Client: My target is a DUF6894 domain-containing protein from Mesorhizobium: MPRFYFDWDESNELAIVDDIGLELPDLAAAKAEAAQALAEWSKNVVPRADRQELAITVRDGHGDPCLKTHLIFEAIVLQFPN

The starting antibody Fv is: VH: QVQLQESGPGLVAPSQSLSITCTVSGFSVSKHIVNWVRQPPGKGLEWLGMIYGKGTTDYNSALKSRLSISKDNSKSQVFLKMNSLHTDDTARYYCARSHLLYLVYWGQGTTVTVSS VL: DIVLTQSPASLSASVGETVTITCRASGNIETSLAWYQQKQGKSPQLLVYYASRLVDGVPSRFSGSGSGTQYSLKINSLQPDDFGSYYCQHTYVTPWTFGGGTKLEIK

Computed backbone of the complex, before any changes:
Amino acid sequence: MPRFYFDWDESNELAIVDDIGLELPDLAAAKAEAAQALAEWSKNVVPRADRQELAITVRDGHGDPCLKTHLIFEAIVLQFPN
Amino acid sequence: QVQLQESGPGLVAPSQSLSITCTVSGFSVSKHIVNWVRQPPGKGLEWLGMIYGKGTTDYNSALKSRLSISKDNSKSQVFLKMNSLHTDDTARYYCARSHLLYLVYWGQGTTVTVSS
Amino acid sequence: DIVLTQSPASLSASVGETVTITCRASGNIETSLAWYQQKQGKSPQLLVYYASRLVDGVPSRFSGSGSGTQYSLKINSLQPDDFGSYYCQHTYVTPWTFGGGTKLEIK
């Protein structure tokens, strides 16, 4: 079974390097895994700026990036209150 | 090879402060989450808090006012400080490294006894 | 905070039996649950993550299941090496919490 690695980035800074990986049958499984991990991470991180990006980059068994997933929080002021 | 080792004072008096050091090898504390967990004698596990590679921390809400987690990336060390100790703080203290938010690598733990 | 309630608190069983340990969460944790094994005098070891995924090298006689607020760990055909304490833990939202533990003893 192929092994995939899941590196975590917060606003374009590498936050967590995956040196263990997971054995998963294919890229579709790795995508589902990254999506679930990203959702869990987002519940544990509170945005402190008007824009924050959480991303997981999936690397294959040779260490090469093959998929990136991300969630973006963005707050846009439409009108300041009177 | 990933290793974590806790080092603490052994015996501490009530009302004093506890300082425990987690020394790691085989990974960079700047790129991983390190957690603190304790276990009172004969009892279960209690999560104390964690520090992210960037230095952001989260704490056990019941203990937050007394806890501080910090680190020194260049020394490969993570620190736990707990103030205003009580005898109920007697426990074995562990540091552990996460993988996908789950605790995979654990130190052996160090026993701290809070007693007069 | 989310509270995890494990049952039973202790359990006696013989080699070859099948046992089930349960973990109830006080709120929906969306399968963000792990199981740890701790043998006497040793550090905990991760067995299961995401409620049902076995860590590499964990025997297939272990299985995790559940969703929402109800989770279980099943051990088929108990072996001598399986006796010890078991803890569930959630990672849904901080603070992370452990269940109270289940001590599995040889009958």
């Amino acid at each position: 079974m192929p092994r995939f690695y899941f590196d975590w980035d917060e606003s374009n800074e590498l936050a967590i390097v995956d040196d263990i990986g997971l054995e998963l049958p294919d890229l579709a499984a790795a995508k589902a895994e990254a999506a679930q991990a990203l959702a869990e991470w987002s519940k544990n991180v509170v945005p402190r700026a008007d824009r924050q990006e959480l991303a997981i980059t999936v690397r294959d068994g040779h260490g090469d990036p093959c998929l990136k997933t991300h969630l973006i929080f963005e707050a846009i002021v439409l009108q300041f209150p009177n | 090879q990933v290793q974590l080792q806790e080092s603490g004072p052994g015996l501490v008096a009530p009302s004093q402060s506890l300082s425990i050091t987690c020394t790691v090898s085989g990974f960079s504390v700047s790129k991983h989450i390190v957690n603190w967990v304790r276990q009172p004698p004969g009892k279960g596990l209690e999560w104390l808090g964690m520090i992210y590679g960037k230095g952001t921390t989260d704490y056990n809400s019941a203990l937050k006012s007394r806890l501080s987690i910090s680190k020194d990336n260049s020394k490969s060390q993570v620190f736990l400080k707990m103030n205003s100790l009580h005898t109920d703080d007697t426990a074995r203290y562990y540091c552990a490294r996460s993988h996908l938010l789950y605790l995979v690598y654990w130190g052996q733990g160090t026993t701290v006894t809070v007693s007069s | 905070d989310i509270v995890l309630t494990q049952s039973p608190a202790s359990l006696s069983a013989s080699v070859g039996e099948t046992v089930t340990i349960t973990c109830r969460a006080s709120g929906n944790i969306e399968t963000s649950l792990a199981w740890y094994q701790q043998k006497q005098g040793k550090s905990p070891q991760l067995l299961v993550y995401y409620a049902s995924r076995l860590v590499d090298g964990v025997p297939s006689r272990f299985s995790g299941s559940g969703s929402g607020t109800q989770y279980s760990l099943k051990i088929n055909s108990l072996q001598p090496d399986d006796f010890g304490s078991y803890y569930c833990q959630h990672t849904y939202v901080t603070p992370w919490t452990f269940g109270g533990g289940t001590k599995l003893e040889i009958k």

Where do they meet?

Consultant: The site spans strand residues including Phe6, Trp8 and Ile16, a loop from Val17 to Glu23, and a helical face from Glu33 to Asn44. The heavy chain mainly covers the strands and loop, and the light chain the helix. All structures and binding changes here are computed, not measured. Antibody residues carry H: or L: and are numbered sequentially along each chain; target residues have no prefix. Each mutant is built on and compared with the best design so far, the incumbent.

Client: What happens with H:leucine 100 to phenylalanine and L:tyrosine 92 to phenylalanine?

Consultant: The pair is predicted to improve binding and becomes the incumbent. In CDR-H3, leucine touches Trp8 and Leu22; phenylalanine also reaches Phe6 and Ala37, probably filling this hydrophobic patch better. L:Phe92 stays against Lys43 and adds a backbone hydrogen bond to Asn44, so either mutation could contribute.

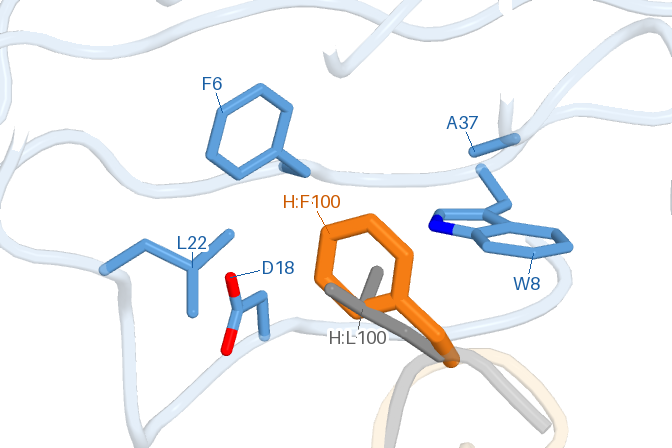
H:leucine 100 to phenylalanine near Phe6, Trp8, Leu22 and Ala37, with the old side chain gray, the new orange and target residues blue. The close-ups each come from a single predicted structure, whose polar contacts are dashed; the text goes by what most predictions agree on, which may be fewer bonds.

Client: And H:lysine 31 to arginine, L:serine 52 to lysine and L:valine 93 to isoleucine?

Consultant: Binding is predicted to improve, so all three carry forward. In CDR-H1, arginine keeps lysine's contacts with Val17, while also lying against Leu14 and hydrogen bonding to its backbone. Neither light-chain position engages the target much, before or after. Elsewhere, H:Tyr52 gains contacts with Ile16 and Trp41, while H:Lys54 loses its Glu10 salt bridge. Arginine is a plausible contributor, but its effect is not isolated.

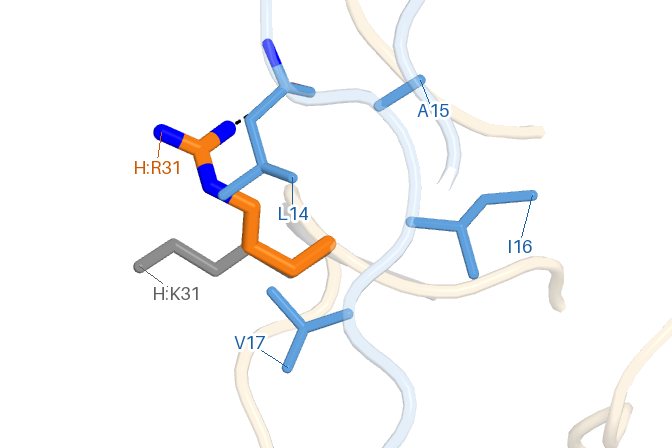
H:lysine 31 to arginine beside Leu14 and Val17.

Client: What about H:tyrosine 52 to asparagine, H:threonine 56 to leucine and L:serine 32 to threonine?

Consultant: These are predicted to impair binding severely. In CDR-H2, asparagine loses tyrosine's packing against Ala15 and Ile16 and its hydrogen bond to Trp41, probably for lack of reach. L:Thr32 touches Glu40 without serine's hydrogen bond. A new contact between H:Leu56 and Arg48 apparently cannot compensate.

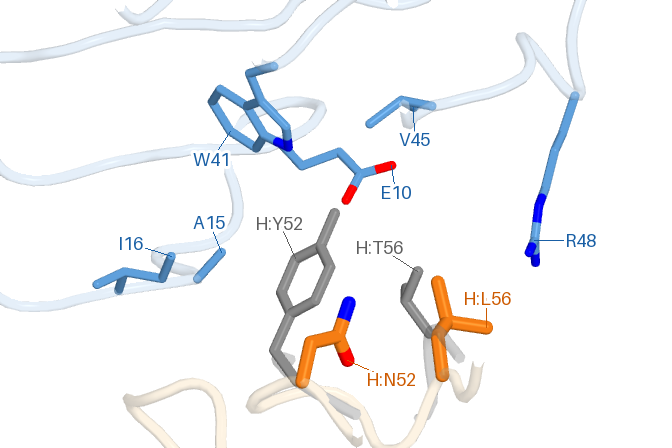
H:tyrosine 52 to asparagine and H:threonine 56 to leucine, with Ile16, Trp41 and Arg48.

Client: H:phenylalanine 100 to glycine, with L:tyrosine 49 to asparagine?

Consultant: This mutant is predicted to impair binding. Glycine only grazes Trp8, presumably leaving the hydrophobic patch unfilled. The framework mutation also removes L:Tyr49's contact with Leu22, so both sacrifice nonpolar packing.

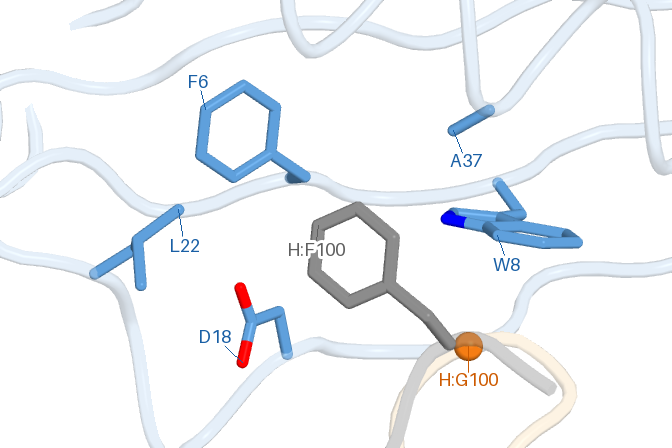
H:phenylalanine 100 to glycine among Phe6, Trp8 and Leu22.

Client: How do H:arginine 31 to lysine and L:serine 32 to tyrosine fare?

Consultant: Predicted binding is about the same, and the incumbent stays. Lysine still touches Leu14 and Val17 but drops the hydrogen bond to Leu14. L:Tyr32 trades serine's Glu40 hydrogen bond for one to the Gln36 backbone and rests against both residues, perhaps an even exchange.

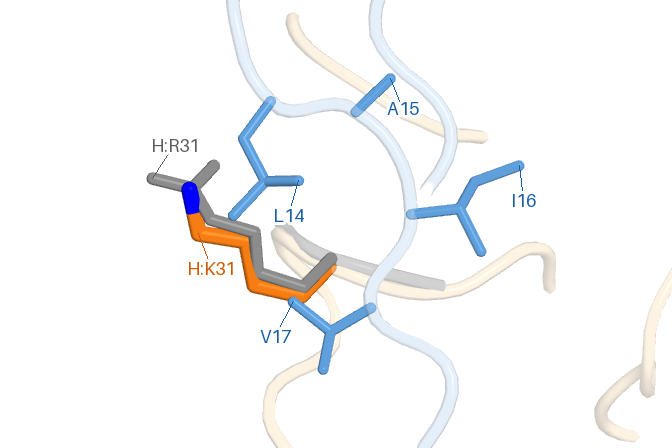
H:arginine 31 to lysine beside Leu14 and Val17.

Client: And H:tyrosine 102 to isoleucine, L:threonine 31 to tyrosine and L:tryptophan 96 to leucine?

Consultant: Together they are predicted to impair binding greatly. The old residues hydrogen bond to Glu40, Gln36 and Asn44, respectively, and no replacement holds a steady contact. That suggests the polar helix needs partners, though the blame cannot be divided.

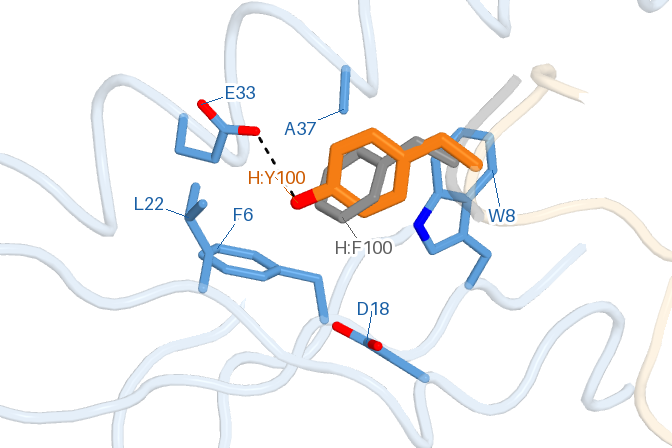
H:phenylalanine 100 to tyrosine near Phe6, Trp8 and Glu33.

Client: Before moving on, what about H:arginine 31 to threonine with H:phenylalanine 100 to tyrosine, which precedes that triple mutant on the same incumbent?

Consultant: That pair is predicted to impair binding. Tyrosine hydrogen bonds to Glu33 but loses Leu22 and Ala37, suggesting that its hydroxyl draws the ring off the nonpolar surface. Threonine keeps Val17 but gives up Leu14, and H:His99 loses its bond to Asp18. Neither this pair nor the triple mutant containing L:tryptophan 96 to leucine carries forward.

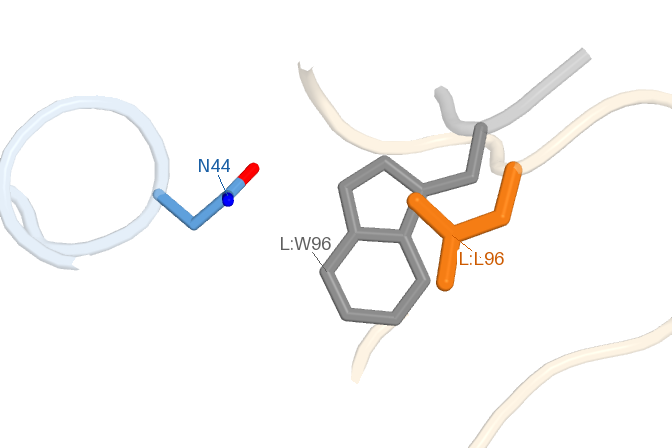
L:tryptophan 96 to leucine beside Asn44.

Client: What of H:phenylalanine 100 to valine, L:arginine 53 to phenylalanine and L:threonine 91 to valine?

Consultant: They are predicted to impair binding sharply. The incumbent uses these positions for hydrophobic packing, a Glu33 salt bridge and a backbone hydrogen bond to Asn44. The mutant cannot be placed reliably on the target, so there are no new contacts to explain the result.

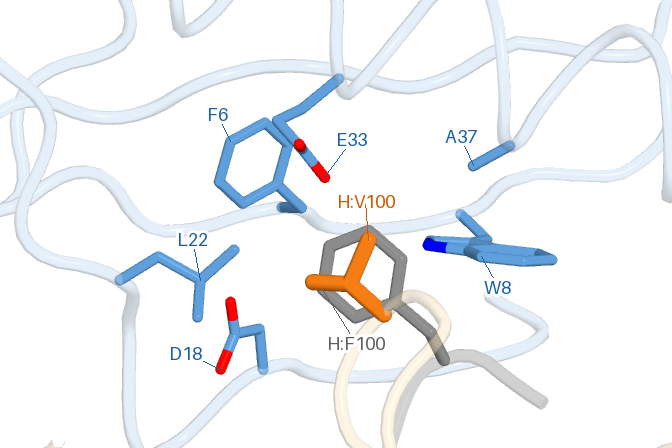
H:phenylalanine 100 to valine, with Phe6, Trp8 and Leu22.

Client: H:tyrosine 52 to tryptophan, with L:phenylalanine 92 to tyrosine?

Consultant: This combination is predicted to improve binding and becomes the incumbent. Tryptophan keeps Ile16 and replaces the hydrogen bond to Trp41 with packing, which may suit its broader ring. H:Lys54 regains its Glu10 salt bridge, while H:52 leaves Ala15 and L:Tyr49 leaves Leu22. The restored L:Tyr92 makes the same contacts as phenylalanine, pointing tentatively to the heavy-chain mutation.

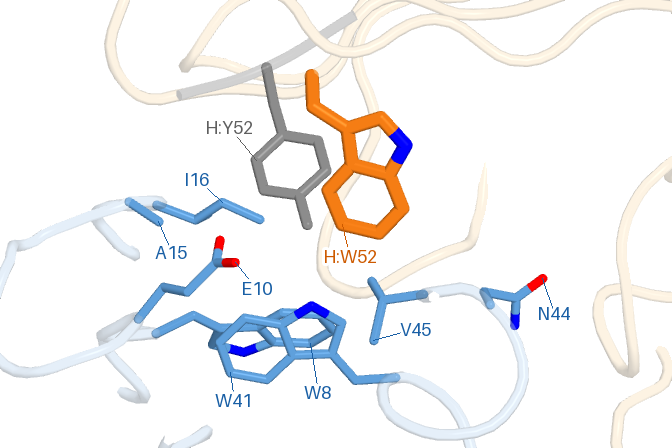
H:tyrosine 52 to tryptophan near Ile16 and Trp41.

Client: What about L:serine 32 to threonine and L:tyrosine 50 to histidine?

Consultant: Little change in binding is predicted, so neither is kept. Glu40 loses hydrogen bonds from L:Ser32 and H:Tyr102 but gains one from histidine, which may partly compensate. The smaller ring retains Gln36 and loses Glu33.

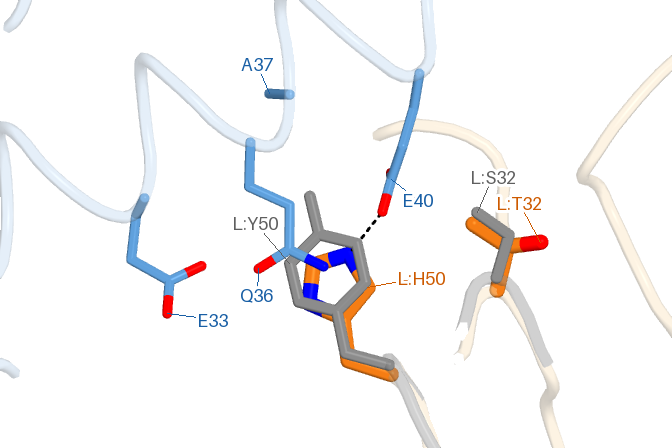
L:tyrosine 50 to histidine and L:serine 32 to threonine, with Glu33, Gln36 and Glu40.

Client: And H:phenylalanine 100 to leucine plus H:tyrosine 102 to methionine?

Consultant: These CDR-H3 mutations are predicted to impair binding. Leucine retains Trp8 and Leu22 but misses Phe6 and Ala37, while methionine lacks the hydroxyl that bonds to Glu40. Either loss could matter.

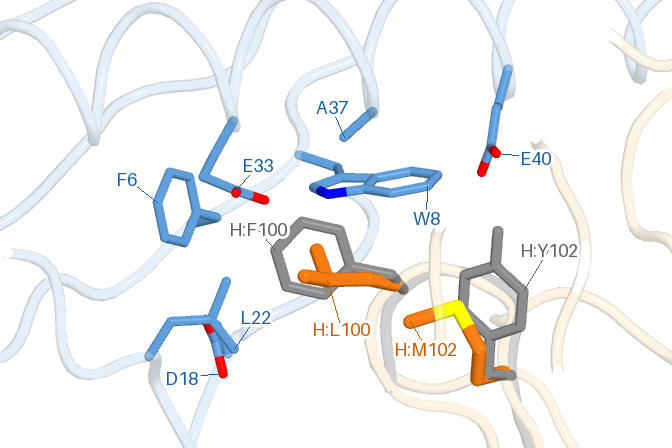
H:phenylalanine 100 to leucine and H:tyrosine 102 to methionine, with Phe6, Ala37 and Glu40.

Client: H:arginine 31 to lysine, this time with L:tryptophan 96 to phenylalanine?

Consultant: Binding is predicted to hold roughly level, leaving the incumbent in place. Lysine reproduces arginine's contacts here. Phenylalanine cannot hydrogen bond to Asn44 through its ring but lies against it, so aromatic contact may suffice.

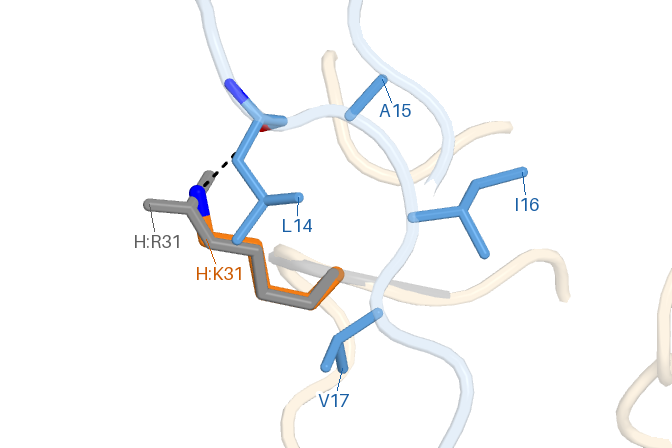
H:arginine 31 to lysine along Leu14 to Val17.

Client: How about H:arginine 31 to tyrosine and L:serine 32 to glycine?

Consultant: The prediction is essentially unchanged binding, and neither carries forward. Tyrosine preserves the packing and the backbone bond to Val17, though not the bond to Leu14. Glycine gives up the bond to Glu40. Both lost bonds appear dispensable here.

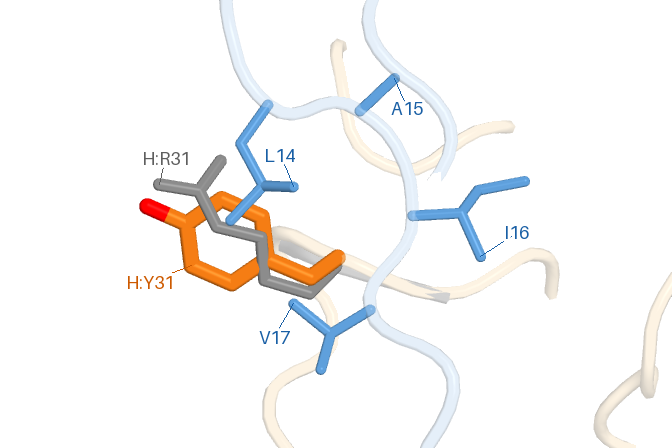
H:arginine 31 to tyrosine beside Leu14 and Val17.

Client: And H:arginine 31 to tyrosine, H:histidine 32 to tryptophan and L:tyrosine 50 to histidine?

Consultant: This set is predicted to impair binding heavily. H:Trp32 touches Asp18 where histidine touches Val17, H:Tyr31 lacks the backbone bond to Val17, and H:Trp52 loses Ile16. L:His50 hydrogen bonds to Glu33 and Glu40. Since the other two mutations appear in neutral mutants, the likeliest cause is bulky H:Trp32 disturbing the backbone pairing.

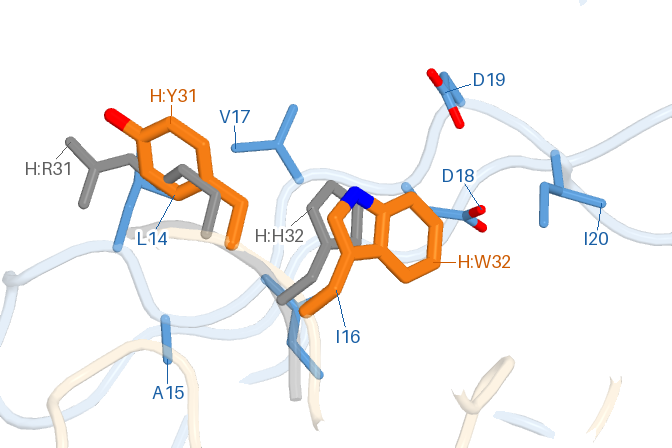
H:arginine 31 to tyrosine and H:histidine 32 to tryptophan, with Leu14, Val17 and Asp18.

Client: What happens with H:tryptophan 52 to tyrosine and H:phenylalanine 100 to leucine?

Consultant: Restoring these starting residues is predicted to impair binding. Tyrosine hydrogen bonds to Trp41 but loses Ile16, leucine misses Ala37, and L:Thr91 and L:Trp96 lose their bonds to Asn44. The larger rings seem to fit better, though their separate effects are unresolved.

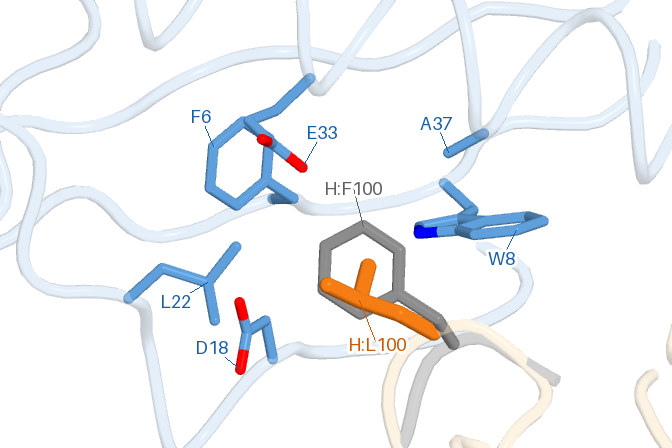
H:phenylalanine 100 to leucine near Phe6, Trp8, Leu22 and Ala37.

Client: And H:arginine 31 to tyrosine, H:tyrosine 102 to arginine and L:threonine 94 to glutamine?

Consultant: Predicted binding scarcely moves, so the incumbent remains. H:Arg102 replaces the Glu40 hydrogen bond with a salt bridge, plausibly serving the same purpose. H:Tyr31 and L:Gln94 preserve the backbone bonds to Val17 and Asn44.

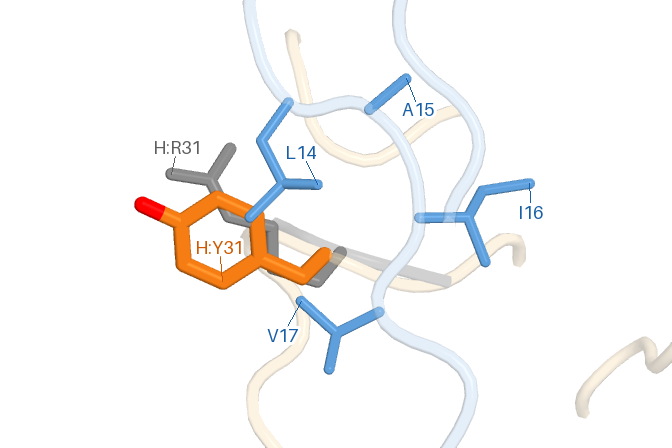
H:arginine 31 to tyrosine along Leu14 to Val17.

Client: Which design comes out best overall?

Consultant: The incumbent, predicted to bind far better than the start: VH: QVQLQESGPGLVAPSQSLSITCTVSGFSVSRHIVNWVRQPPGKGLEWLGMIWGKGTTDYNSALKSRLSISKDNSKSQVFLKMNSLHTDDTARYYCARSHFLYLVYWGQGTTVTVSS VL: DIVLTQSPASLSASVGETVTITCRASGNIETSLAWYQQKQGKSPQLLVYYAKRLVDGVPSRFSGSGSGTQYSLKINSLQPDDFGSYYCQHTYITPWTFGGGTKLEIK

It differs by H:Arg31, H:Trp52, H:Phe100, L:Lys52 and L:Ile93, and its interface is modelled with confidence. The two light-chain mutations may simply be passengers.

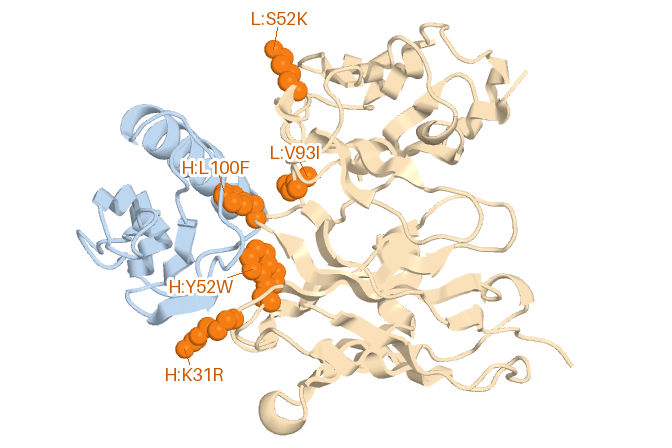
The whole final complex, with the target pale blue, the binder pale orange and side chains that differ from the start as orange spheres.

Client: So what does this target want from a binder?

Consultant: The predictions favor large hydrophobic rings at two places: H:Phe100 against Phe6, Trp8, Leu22 and Ala37, and H:Trp52 against Ile16 and Trp41. Along the helix, they favor a Glu40 partner at H:102, tyrosine or arginine, and an aromatic residue at L:96 beside Asn44. At H:31, arginine, lysine and tyrosine all serve when they touch Leu14 and keep the backbone bond to Val17.

Salt bridges from H:Arg97 to Asp19, L:Glu30 to Lys43 and L:Arg53 to Glu33 also line the interface, though their individual worth is untested. Since the mutations come in groups, the warnings are inferences: avoid smaller or hydroxyl-bearing residues at H:100, a short polar residue at H:52, extra bulk at H:32, and removing several of the helix's hydrogen-bond partners without replacement.